Scientist: The surface this antibody Fv covers is made of strands and their adjoining loops, on a lactococcin 972 family bacteriocin from Bacillota.

The target sequence is: MSCSLACPVFADWVSGGNWSYGGYHDSGNWGAFSSYFHDYRWHWSSVARASDGKSNVGYASAHYTSKSFINTSFDEFVYFNLG

The starting Fv is: VH: EVQLQQSGPELVKPGASVKMSCKASGYTFTSFEMHWVKQKPGQGLEWIGYIYPSNGYIKYNEKFKGKATLTSDKSSSTAYMELSSLASEDSAVYYCARDTYFIDMAYWGQGTLVTVSA VL: NIMMTQSPSSLAVSAGEKVTMSCKSSQSLLYDGSQNIYLAWYQQKPGQSPKLLIYWASNRASGVPDRFTGSGSGTDFTLTISSVQAEDLAVYYCHQSLSDQTFGGGTKLEIK

Predicted complex (target, then binder):
């Protein structure tokens, strides 16, 4: 999955969990995140920059939110995933 | 702007209960965990638990099971914590704190002081 | 339960000095295959709510000055303030989020 320029935040029910992903910025960060909450299994969520393939992966046990974030350039493609 | 506004201080007697609130604004209330943290005067921080308002799941620190009850109201974007059977060791400031998409407890309420006095 | 042990419990330094404080966890905070270390540092100034300083052991939160540096991996972590300033008067807590949420006992920093 990919996102460019001012990527909005999405929230979807996927594979038995709540997946939130998209763009994020504040005074010190401009980038993208992937967060996944799952009721009954180990899970992960990831984000990767298309430009150089650098990525971040968060892992969590059931009932915890896995979290990943990566800084990006403005208008950069990002891939989001979960498992 | 994300804001967590907590209810005012409570002066209560031993054996009573108290219910405090944490009203959220500036974000989608159901998309984030709401954590609660205890701090006795002059002491450290102790995690109580969290509620995930999207589906109402609650995780308690085992130490606080039976003492604390977490609830939320989606329509008012408000999280609640009730403390039961109050004793002197329950006198503390209680914080609500929200995670972010990638950081655990980034936004904190101003705290609610609970004083248990005979 | 993952226990978090901070040392020292307090210290006092003059402005401009370097400060180092320690946090140890009873279990590794690096999950196998992850680049993230589930360790954060919080600053609590007198009369205020805690404020996030460092996440994932070494990443400064937004607006945190460069003089704050987090380091370490596994079970041993350090917060360093390279040149302490008067406004750094606070208690500093380490925190793990790998399993449940556990805070260390805190290190109180005073400025002479």
């Amino acid at each position: 999955m990919s996102c460019s320029l001012a990527c909005p935040v999405f929230a979807d029910w996927v594979s038995g969990g709540n997946w939130s992903y998209g763009g994020y910025h504040d005074s010190g960060n401009w980038g993208a995140f992937s967060s996944y909450f799952h009721d009954y299994r180990w899970h992960w969520s990831s984000v990767a920059r298309a430009s150089d393939g650098k990525s971040n992966v968060g892992y969590a046990s059931a009932h915890y939110t896995s979290k990943s974030f990566i800084n990006t350039s403005f208008d950069e493609f990002v891939y989001f995933n979960l498992g | 702007e994300v804001q967590l506004q907590q209810s005012g201080p409570e002066l209560v007697k031993p054996g009573a209960s108290v219910k405090m609130s944490c009203k959220a604004s500036g974000y989608t209330f159901t998309s984030f965990e709401m954590h609660w943290v205890k701090q006795k005067p002059g002491q450290g921080l102790e995690w109580i638990g969290y509620i995930y308002p999207s589906n109402g799941y609650i995780k308690y620190n085992e130490k606080f099971k039976g003492k604390a009850t977490l609830t939320s109201d989606k329509s008012s974007s408000t999280a609640y914590m009730e403390l039961s059977s109050l004793a002197s060791e329950d006198s503390a400031v209680y914080y609500c704190a929200r995670d972010t998409y990638f950081i655990d407890m980034a936004y904190w309420g101003q705290g609610t002081l609970v004083t248990v006095s005979a | 339960n993952i226990m978090m042990t901070q040392s020292p419990s307090s210290l006092a330094v003059s402005a401009g000095e370097k400060v180092t404080m320690s946090c140890k966890s009873s279990q590794s905070l690096l999950y196998d295959g992850s680049q993230n270390i589930y360790l954060a540092w919080y600053q609590q100034k007198p009369g205020q709510s805690p404020k996030l300083l460092i996440y994932w052991a070494s990443n400064r939160a937004s607006g945190v000055p460069d003089r704050f540096t987090g380091s370490g991996s596994g079970t041993d972590f350090t917060l360093t303030i390279s040149s302490v300033q008067a406004e750094d008067l606070a208690v500093y807590y380490c925190h793990q989020s790998l399993s449940d949420q556990t805070f260390g006992g805190g290190t109180k920093l005073e400025i002479k």

Numbering runs sequentially along each chain. What kind of evidence do we have?

Colleague: All structures and effects come from a prediction model, with no measurement of binding behind them. At the start, VH CDR-H3 lies against target Y24, F33 and F69, and its D99 and D104 form salt bridges with target K67. CDR-H2 covers target F37 and H63, while VL CDR-L1 runs along the target strand from N56 to Y59. Each variant is compared with the template, meaning the best design so far.

Scientist: What does VL N36H do?

Colleague: It reduces predicted binding. In CDR-L1, N36 hydrogen bonds to target N56 and the backbone of target V57. With histidine, the model cannot place the Fv reliably. A larger ring probably cannot reproduce the geometry of the small amide against this strand.

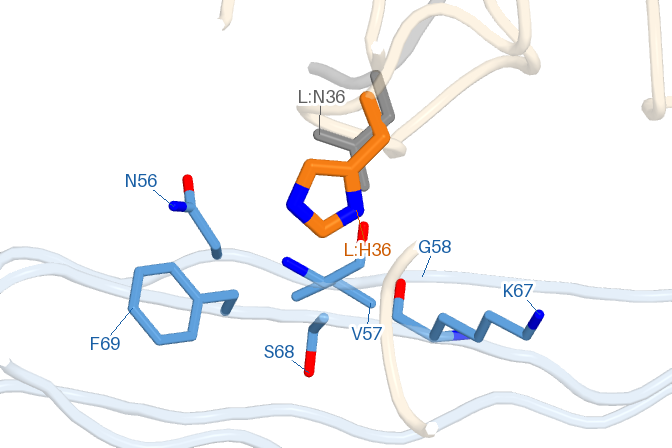
VL N36H is shown near target N56, V57 and K67, with the old side chain gray, the new one orange and target residues blue. Throughout, dashed lines are the polar contacts of just the one model drawn; the text goes by what most predictions agree on, which may be fewer bonds.

Scientist: And VL Y38N, in the same loop?

Colleague: Predicted binding is reduced. The tyrosine hydrogen bonds to the backbone of target Y59, and the variant has no dependable binding orientation. Asparagine may be too short to supply that bond in this template.

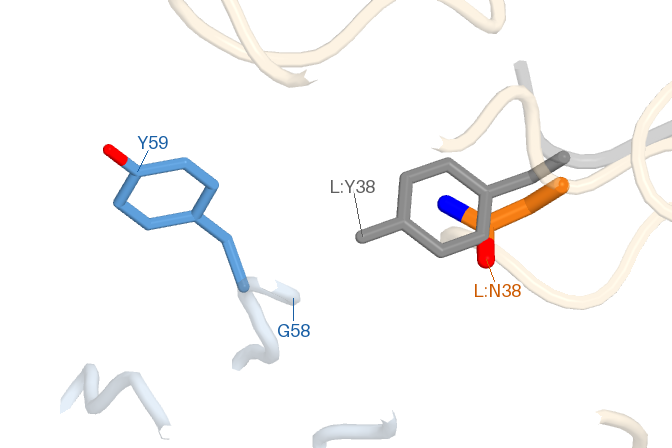
VL Y38N is shown beside target G58 and Y59.

Scientist: How does VL Y55R fare?

Colleague: This variant has reduced predicted binding. Y55 is a framework residue that only grazes target N29, yet arginine leaves the placement of the Fv uncertain. So faint a contact hardly explains that, though the aromatic ring might help support the nearby loops.

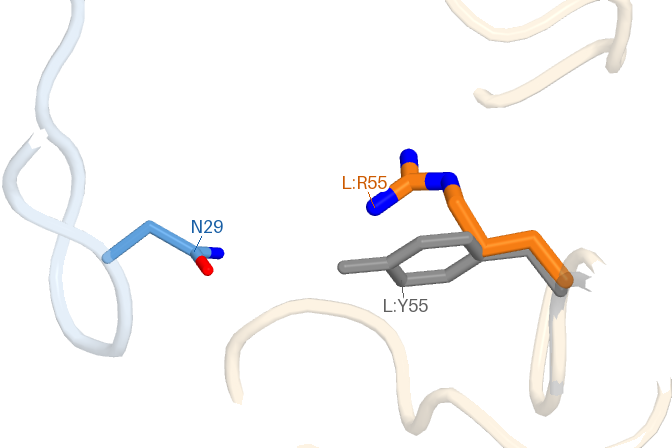
VL Y55R is shown near target N29, with the variant superimposed on the earlier design's pose.

Scientist: What about VL D32I?

Colleague: Predicted binding is essentially unchanged, so the template keeps aspartate. This CDR-L1 residue just brushes target Y59, and isoleucine makes no lasting contact. A hydrophobic side chain seems to have nothing to pack against here.

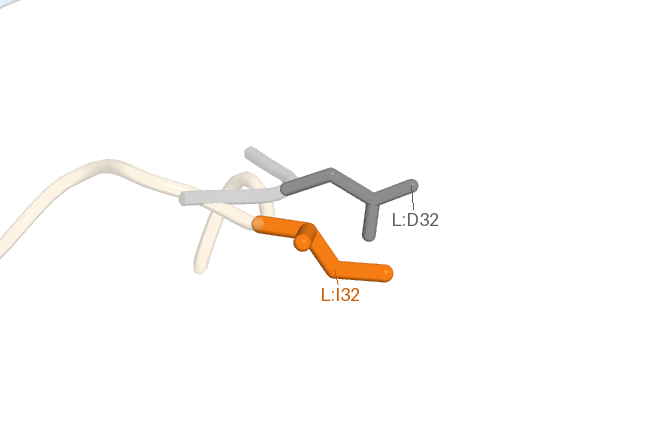
VL D32I is shown with no target residue near enough to draw.

Scientist: What happens with VL L30Q?

Colleague: Predicted binding improves, and this becomes the template. Neither leucine nor glutamine holds a contact with the target at this CDR-L1 position. Its neighbor VL Y31, however, gains packing on target A60 and hydrogen bonds to target S61, including its backbone. Y31 also leaves target W42, and VH E33 loses a hydrogen bond to target T65. The benefit looks indirect, perhaps through a change in how the loop sits.

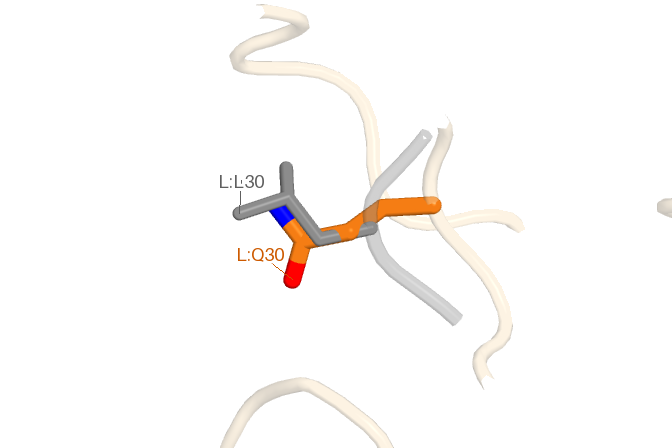
VL L30Q is shown with no target residue within drawing distance.

Scientist: What does VL Y38N do in this template?

Colleague: Here it improves predicted binding and is carried forward. The bond to the target Y59 backbone goes, and asparagine makes no regular contact of its own. Meanwhile VH Y101 gains packing on target V9, and VH F102 on target F33 and K67. VH E33 and D99 lose salt bridges to target K67, and VH F32 comes off target Y24.

The smaller residue may give CDR-H3 room to settle differently. Only L30Q separates the two backgrounds for Y38N, so its predicted effect depends on the rest of CDR-L1.

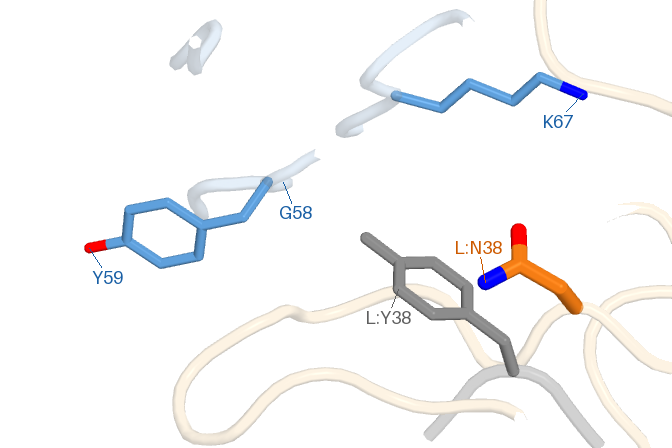
VL Y38N is shown with target G58, Y59 and K67.

Scientist: Turning to CDR-H3, how does VH D104F do?

Colleague: It reduces predicted binding and is not kept. By now D104 makes only marginal contact with target K67, whereas phenylalanine packs against it, as a ring can along the hydrocarbon part of a lysine. VH D99 regains its salt bridge to that lysine, and the VH T100 backbone hydrogen bonds to it too. But VH F102 loses packing on target K67, VH I103 on target Y24, and VL Y31 on target W42. In this setting the gains apparently fail to offset the rearrangement.

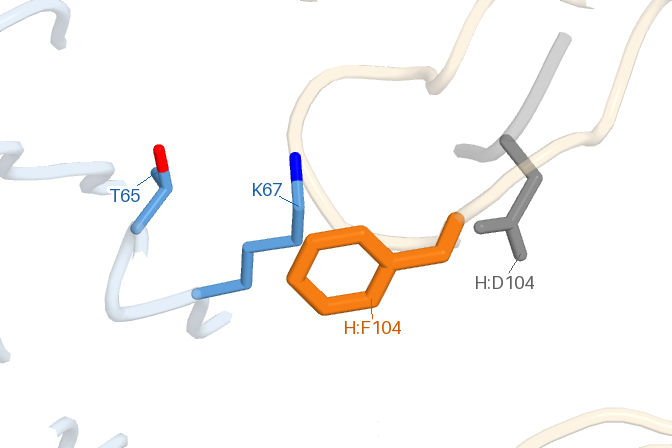
VH D104F is shown next to target T65 and K67.

Scientist: What is the effect of VL Q35I?

Colleague: Predicted binding is greatly reduced. In this template, Q35 of CDR-L1 packs on target N56, forms a backbone-to-backbone hydrogen bond with target V57, and bonds to the backbone of target F69. The variant has no reliable placement. Isoleucine has no side-chain group for hydrogen bonding, and its branching close to the main chain may also disturb the loop.

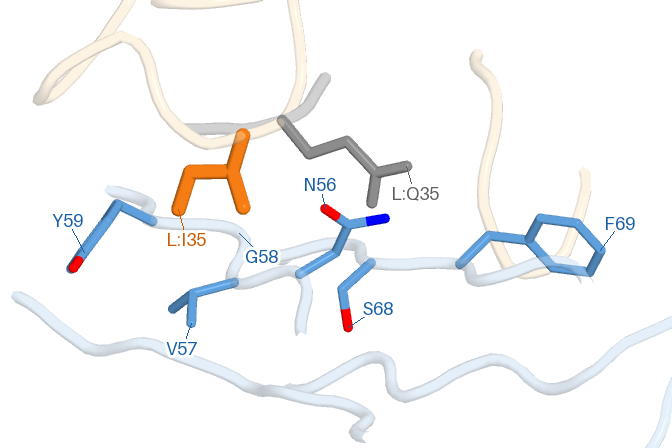
VL Q35I is shown among target N56, V57, Y59 and F69.

Scientist: And VH Y50H, in CDR-H2?

Colleague: There is no real change in predicted binding, and tyrosine stays. At this stage it lightly touches target F37, while histidine lightly touches target H63. Elsewhere, VL S34 loses packing on target Y59. Trading one marginal ring contact for another seems to matter little.

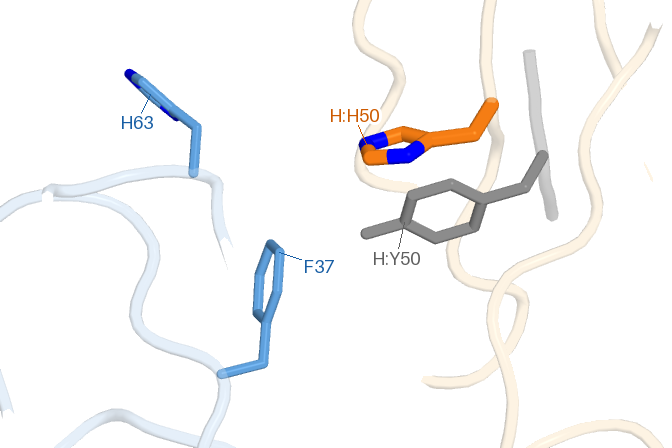
VH Y50H is shown with target F37 and H63.

Scientist: What comes of VH F102A + VL Y31F?

Colleague: The pair greatly reduces predicted binding. In CDR-H3, F102 packs on target Y24, F33, K67 and F69, and alanine keeps only F69. In CDR-L1, phenylalanine preserves the packing of Y31 on target W42, Y59 and A60, but without a hydroxyl it merely packs on target S61 instead of hydrogen bonding.

VH Y52 gains a bond to target S20. Against that, VH Y101 leaves target V9, VL W56 leaves target S68, and VL D100 loses its backbone bond to target Y64. Removing a large ring from an aromatic cluster is a plausible cause, but neither substitution is tested alone.

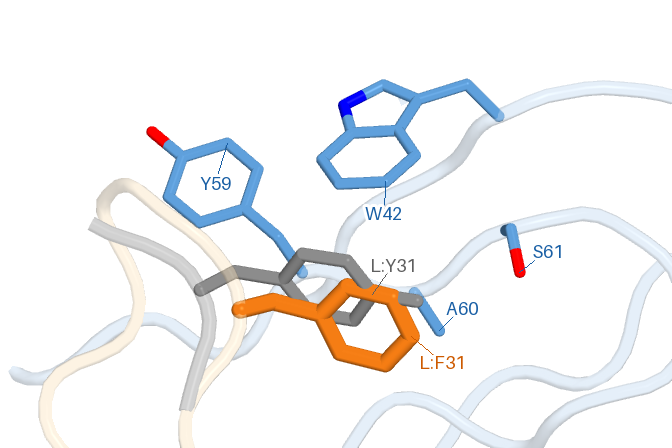
VL Y31F is shown against target W42, Y59, A60 and S61.

Scientist: How about VH F32V + D104F?

Colleague: Together they improve predicted binding, and both enter the template. Position 32, in CDR-H1, has no persistent target contact before or after. F104 again packs on target K67, and the packing lost with D104F alone is lost here too. This time, VH E33 gains a hydrogen bond to the backbone of target T65, and VH Y50 and Y52 gain packing on target F37.

Adding F32V therefore turns an unfavorable substitution into a favorable pair. Perhaps the smaller valine lets the VH loops accommodate the new ring, although we have no variant with F32V by itself.

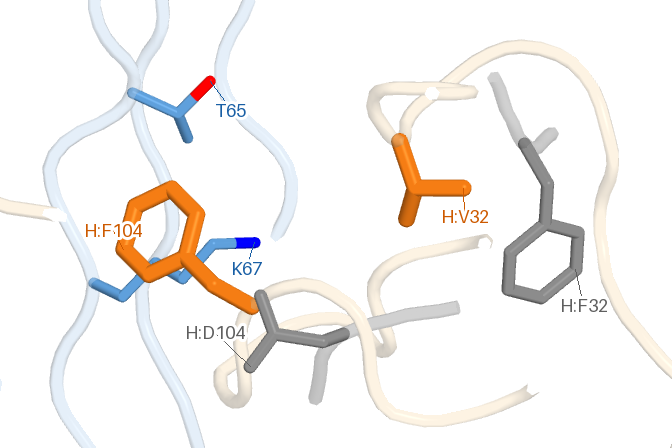
VH F32V + D104F is shown with target T65 and K67.

Scientist: What does VH Y27F + VL Y55A give?

Colleague: A large reduction in predicted binding. VH Y27, in CDR-H1, only skims target Y24, as framework VL Y55 does target N29, and neither replacement keeps a contact. The Fv shifts on the target. VL Y31, Q35 and N36 form new contacts with target Y59 or N56, while VH Y50 loses target F37, and VH D99 and T100 lose contacts with target K67. One or both tyrosines may help set the orientation, but their separate effects are unknown here.

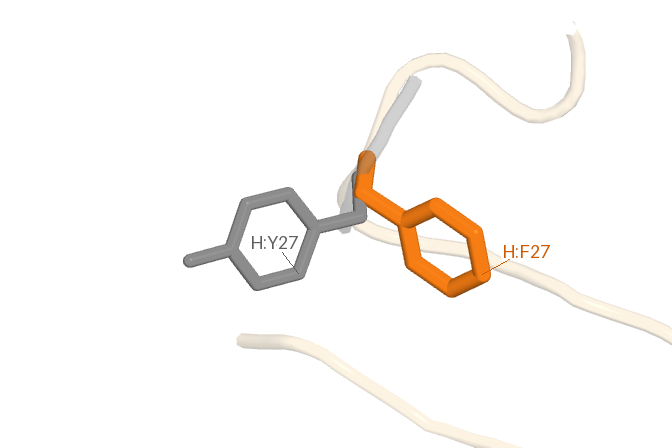
VH Y27F is shown with the old binder superimposed on the new pose and no target residue close enough to draw.

Scientist: Back in CDR-L1, what about VL S34Y?

Colleague: Predicted binding is reduced. Serine hydrogen bonds to the backbone of target V57 and packs on target V57 and Y59, while tyrosine sustains none of this. VL Y31 also swaps target A60 for W42. A small hydroxyl side chain can tuck against the strand, where the ring is probably too bulky.

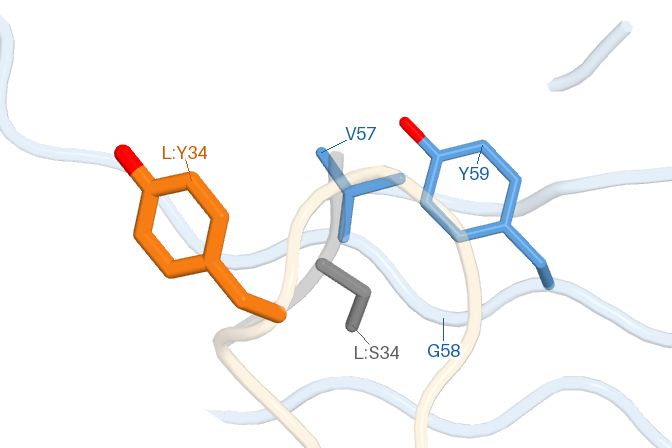
VL S34Y is shown alongside target V57, G58 and Y59.

Scientist: And VL D32Q?

Colleague: It leaves predicted binding about the same and is not adopted. Glutamine grazes target Y59 just as aspartate does, and a new hydrogen bond from VH N55 to target D39 brings no clear benefit. With the isoleucine result, this suggests that the position does not need its negative charge.

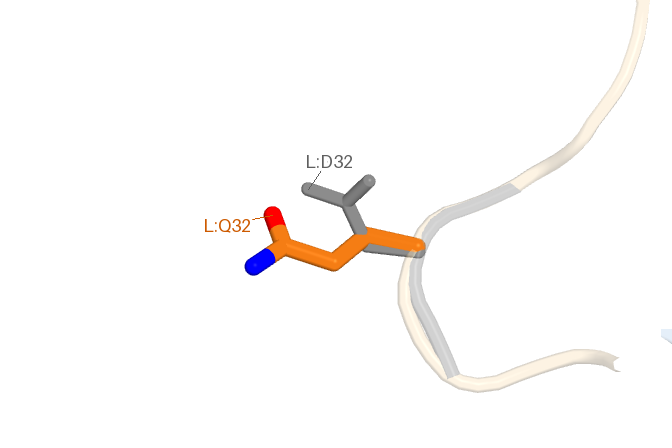
VL D32Q is shown with no target residue near enough to appear.

Scientist: How does VH Y52M + VL Y31E turn out?

Colleague: Predicted binding is sharply reduced. In CDR-H2, methionine keeps the packing of Y52 on target F37 but loses target N18. In CDR-L1, glutamate still packs on target Y59 and bonds to its backbone, but loses target A60. VL S99 comes off target Y64. New hydrogen bonds appear from VH N55 to target D39 and from VL Q35 to target S55 and N56. They apparently cannot make up for replacing flat rings with flexible chains, though the loss cannot be assigned to either position.

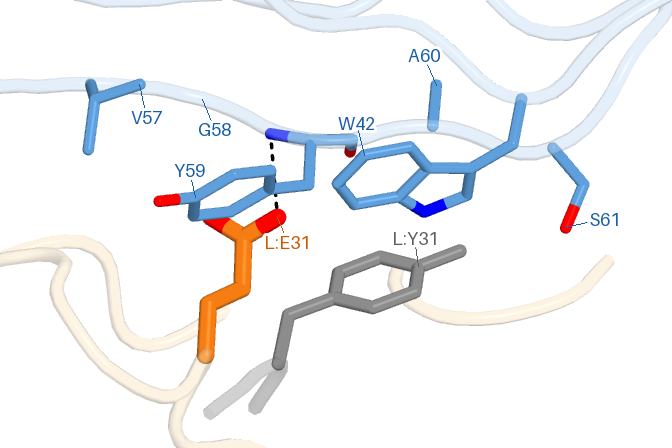
VL Y31E is shown near target W42, Y59, A60 and S61.

Scientist: What about VH Y27F + Y52F?

Colleague: This variant shows greatly reduced predicted binding. Each substitution removes just a hydroxyl. F27 loses the faint contact with target Y24, F52 still packs on target N18 and F37, and VL S34 loses packing on target V57. Those small changes do not explain so large an effect. Y27F appears in both this pair and the one with VL Y55A, which makes it a suspect, but it is never isolated.

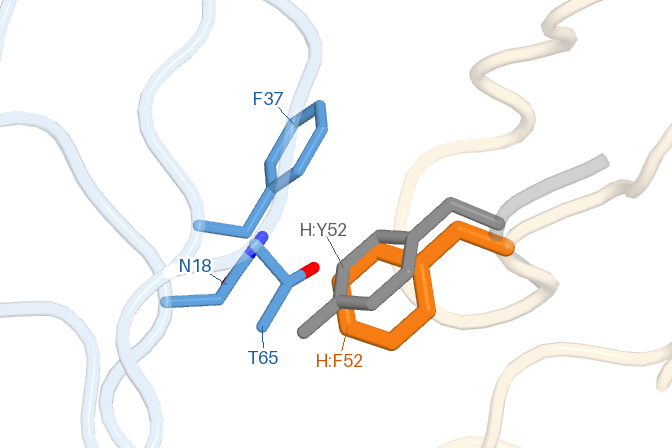
VH Y52F is shown with target N18, F37 and T65.

Scientist: Which design is best overall?

Colleague: The template carrying VL L30Q + Y38N and VH F32V + D104F. Its predicted binding is greatly improved over the start, with moderate confidence in the modelled interface.

Its sequence is: VH: EVQLQQSGPELVKPGASVKMSCKASGYTFTSVEMHWVKQKPGQGLEWIGYIYPSNGYIKYNEKFKGKATLTSDKSSSTAYMELSSLASEDSAVYYCARDTYFIFMAYWGQGTLVTVSA VL: NIMMTQSPSSLAVSAGEKVTMSCKSSQSLQYDGSQNINLAWYQQKPGQSPKLLIYWASNRASGVPDRFTGSGSGTDFTLTISSVQAEDLAVYYCHQSLSDQTFGGGTKLEIK

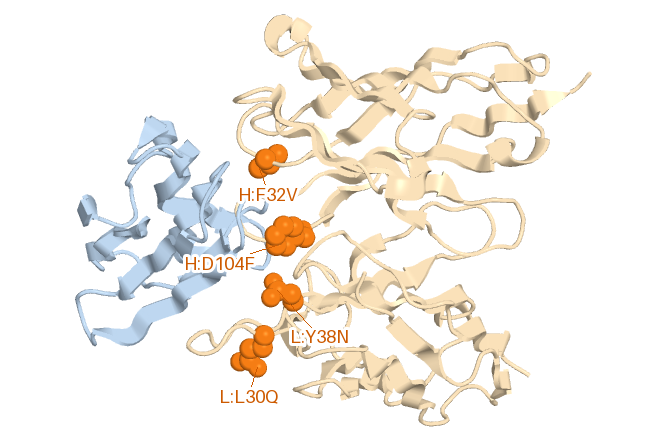
The whole final complex is shown with the target pale blue, the binder pale orange and the side chains that differ from the start as orange spheres.

Scientist: So what does this target want from a binder?

Colleague: The predictions favor aromatic rings over its nonpolar patches. VH Y101 and F102 cover the region around target F33, with F102 and VL W56 meeting target F69. VH Y50, Y52 and Y57 gather on target F37, and VL Y31 lies on target Y59 and A60. Target K67 takes a salt bridge from VH D99 and packing from VH F104, a ring favored only alongside VH V32.

Along target N56 and V57, the predictions favor polar side chains that fit closely: serine at VL 34, glutamine at VL 35 and asparagine at VL 36. Hydrogen bonds from VH E33 to target T65 and VL D100 to target Y64 complete the picture. Away from direct contact, VL Q30 is favored, and VL N38 only in its company.

The models argue against bulkier or nonpolar replacements at VL 34 to 36, and against arginine at VL 55. Paired substitutions suggest caution about removing the rings at VH 52, VH 102 and VL 31, or the hydroxyl of VH Y27. VL 32 appears tolerant, but slight contact with the target does not by itself make a position safe to change.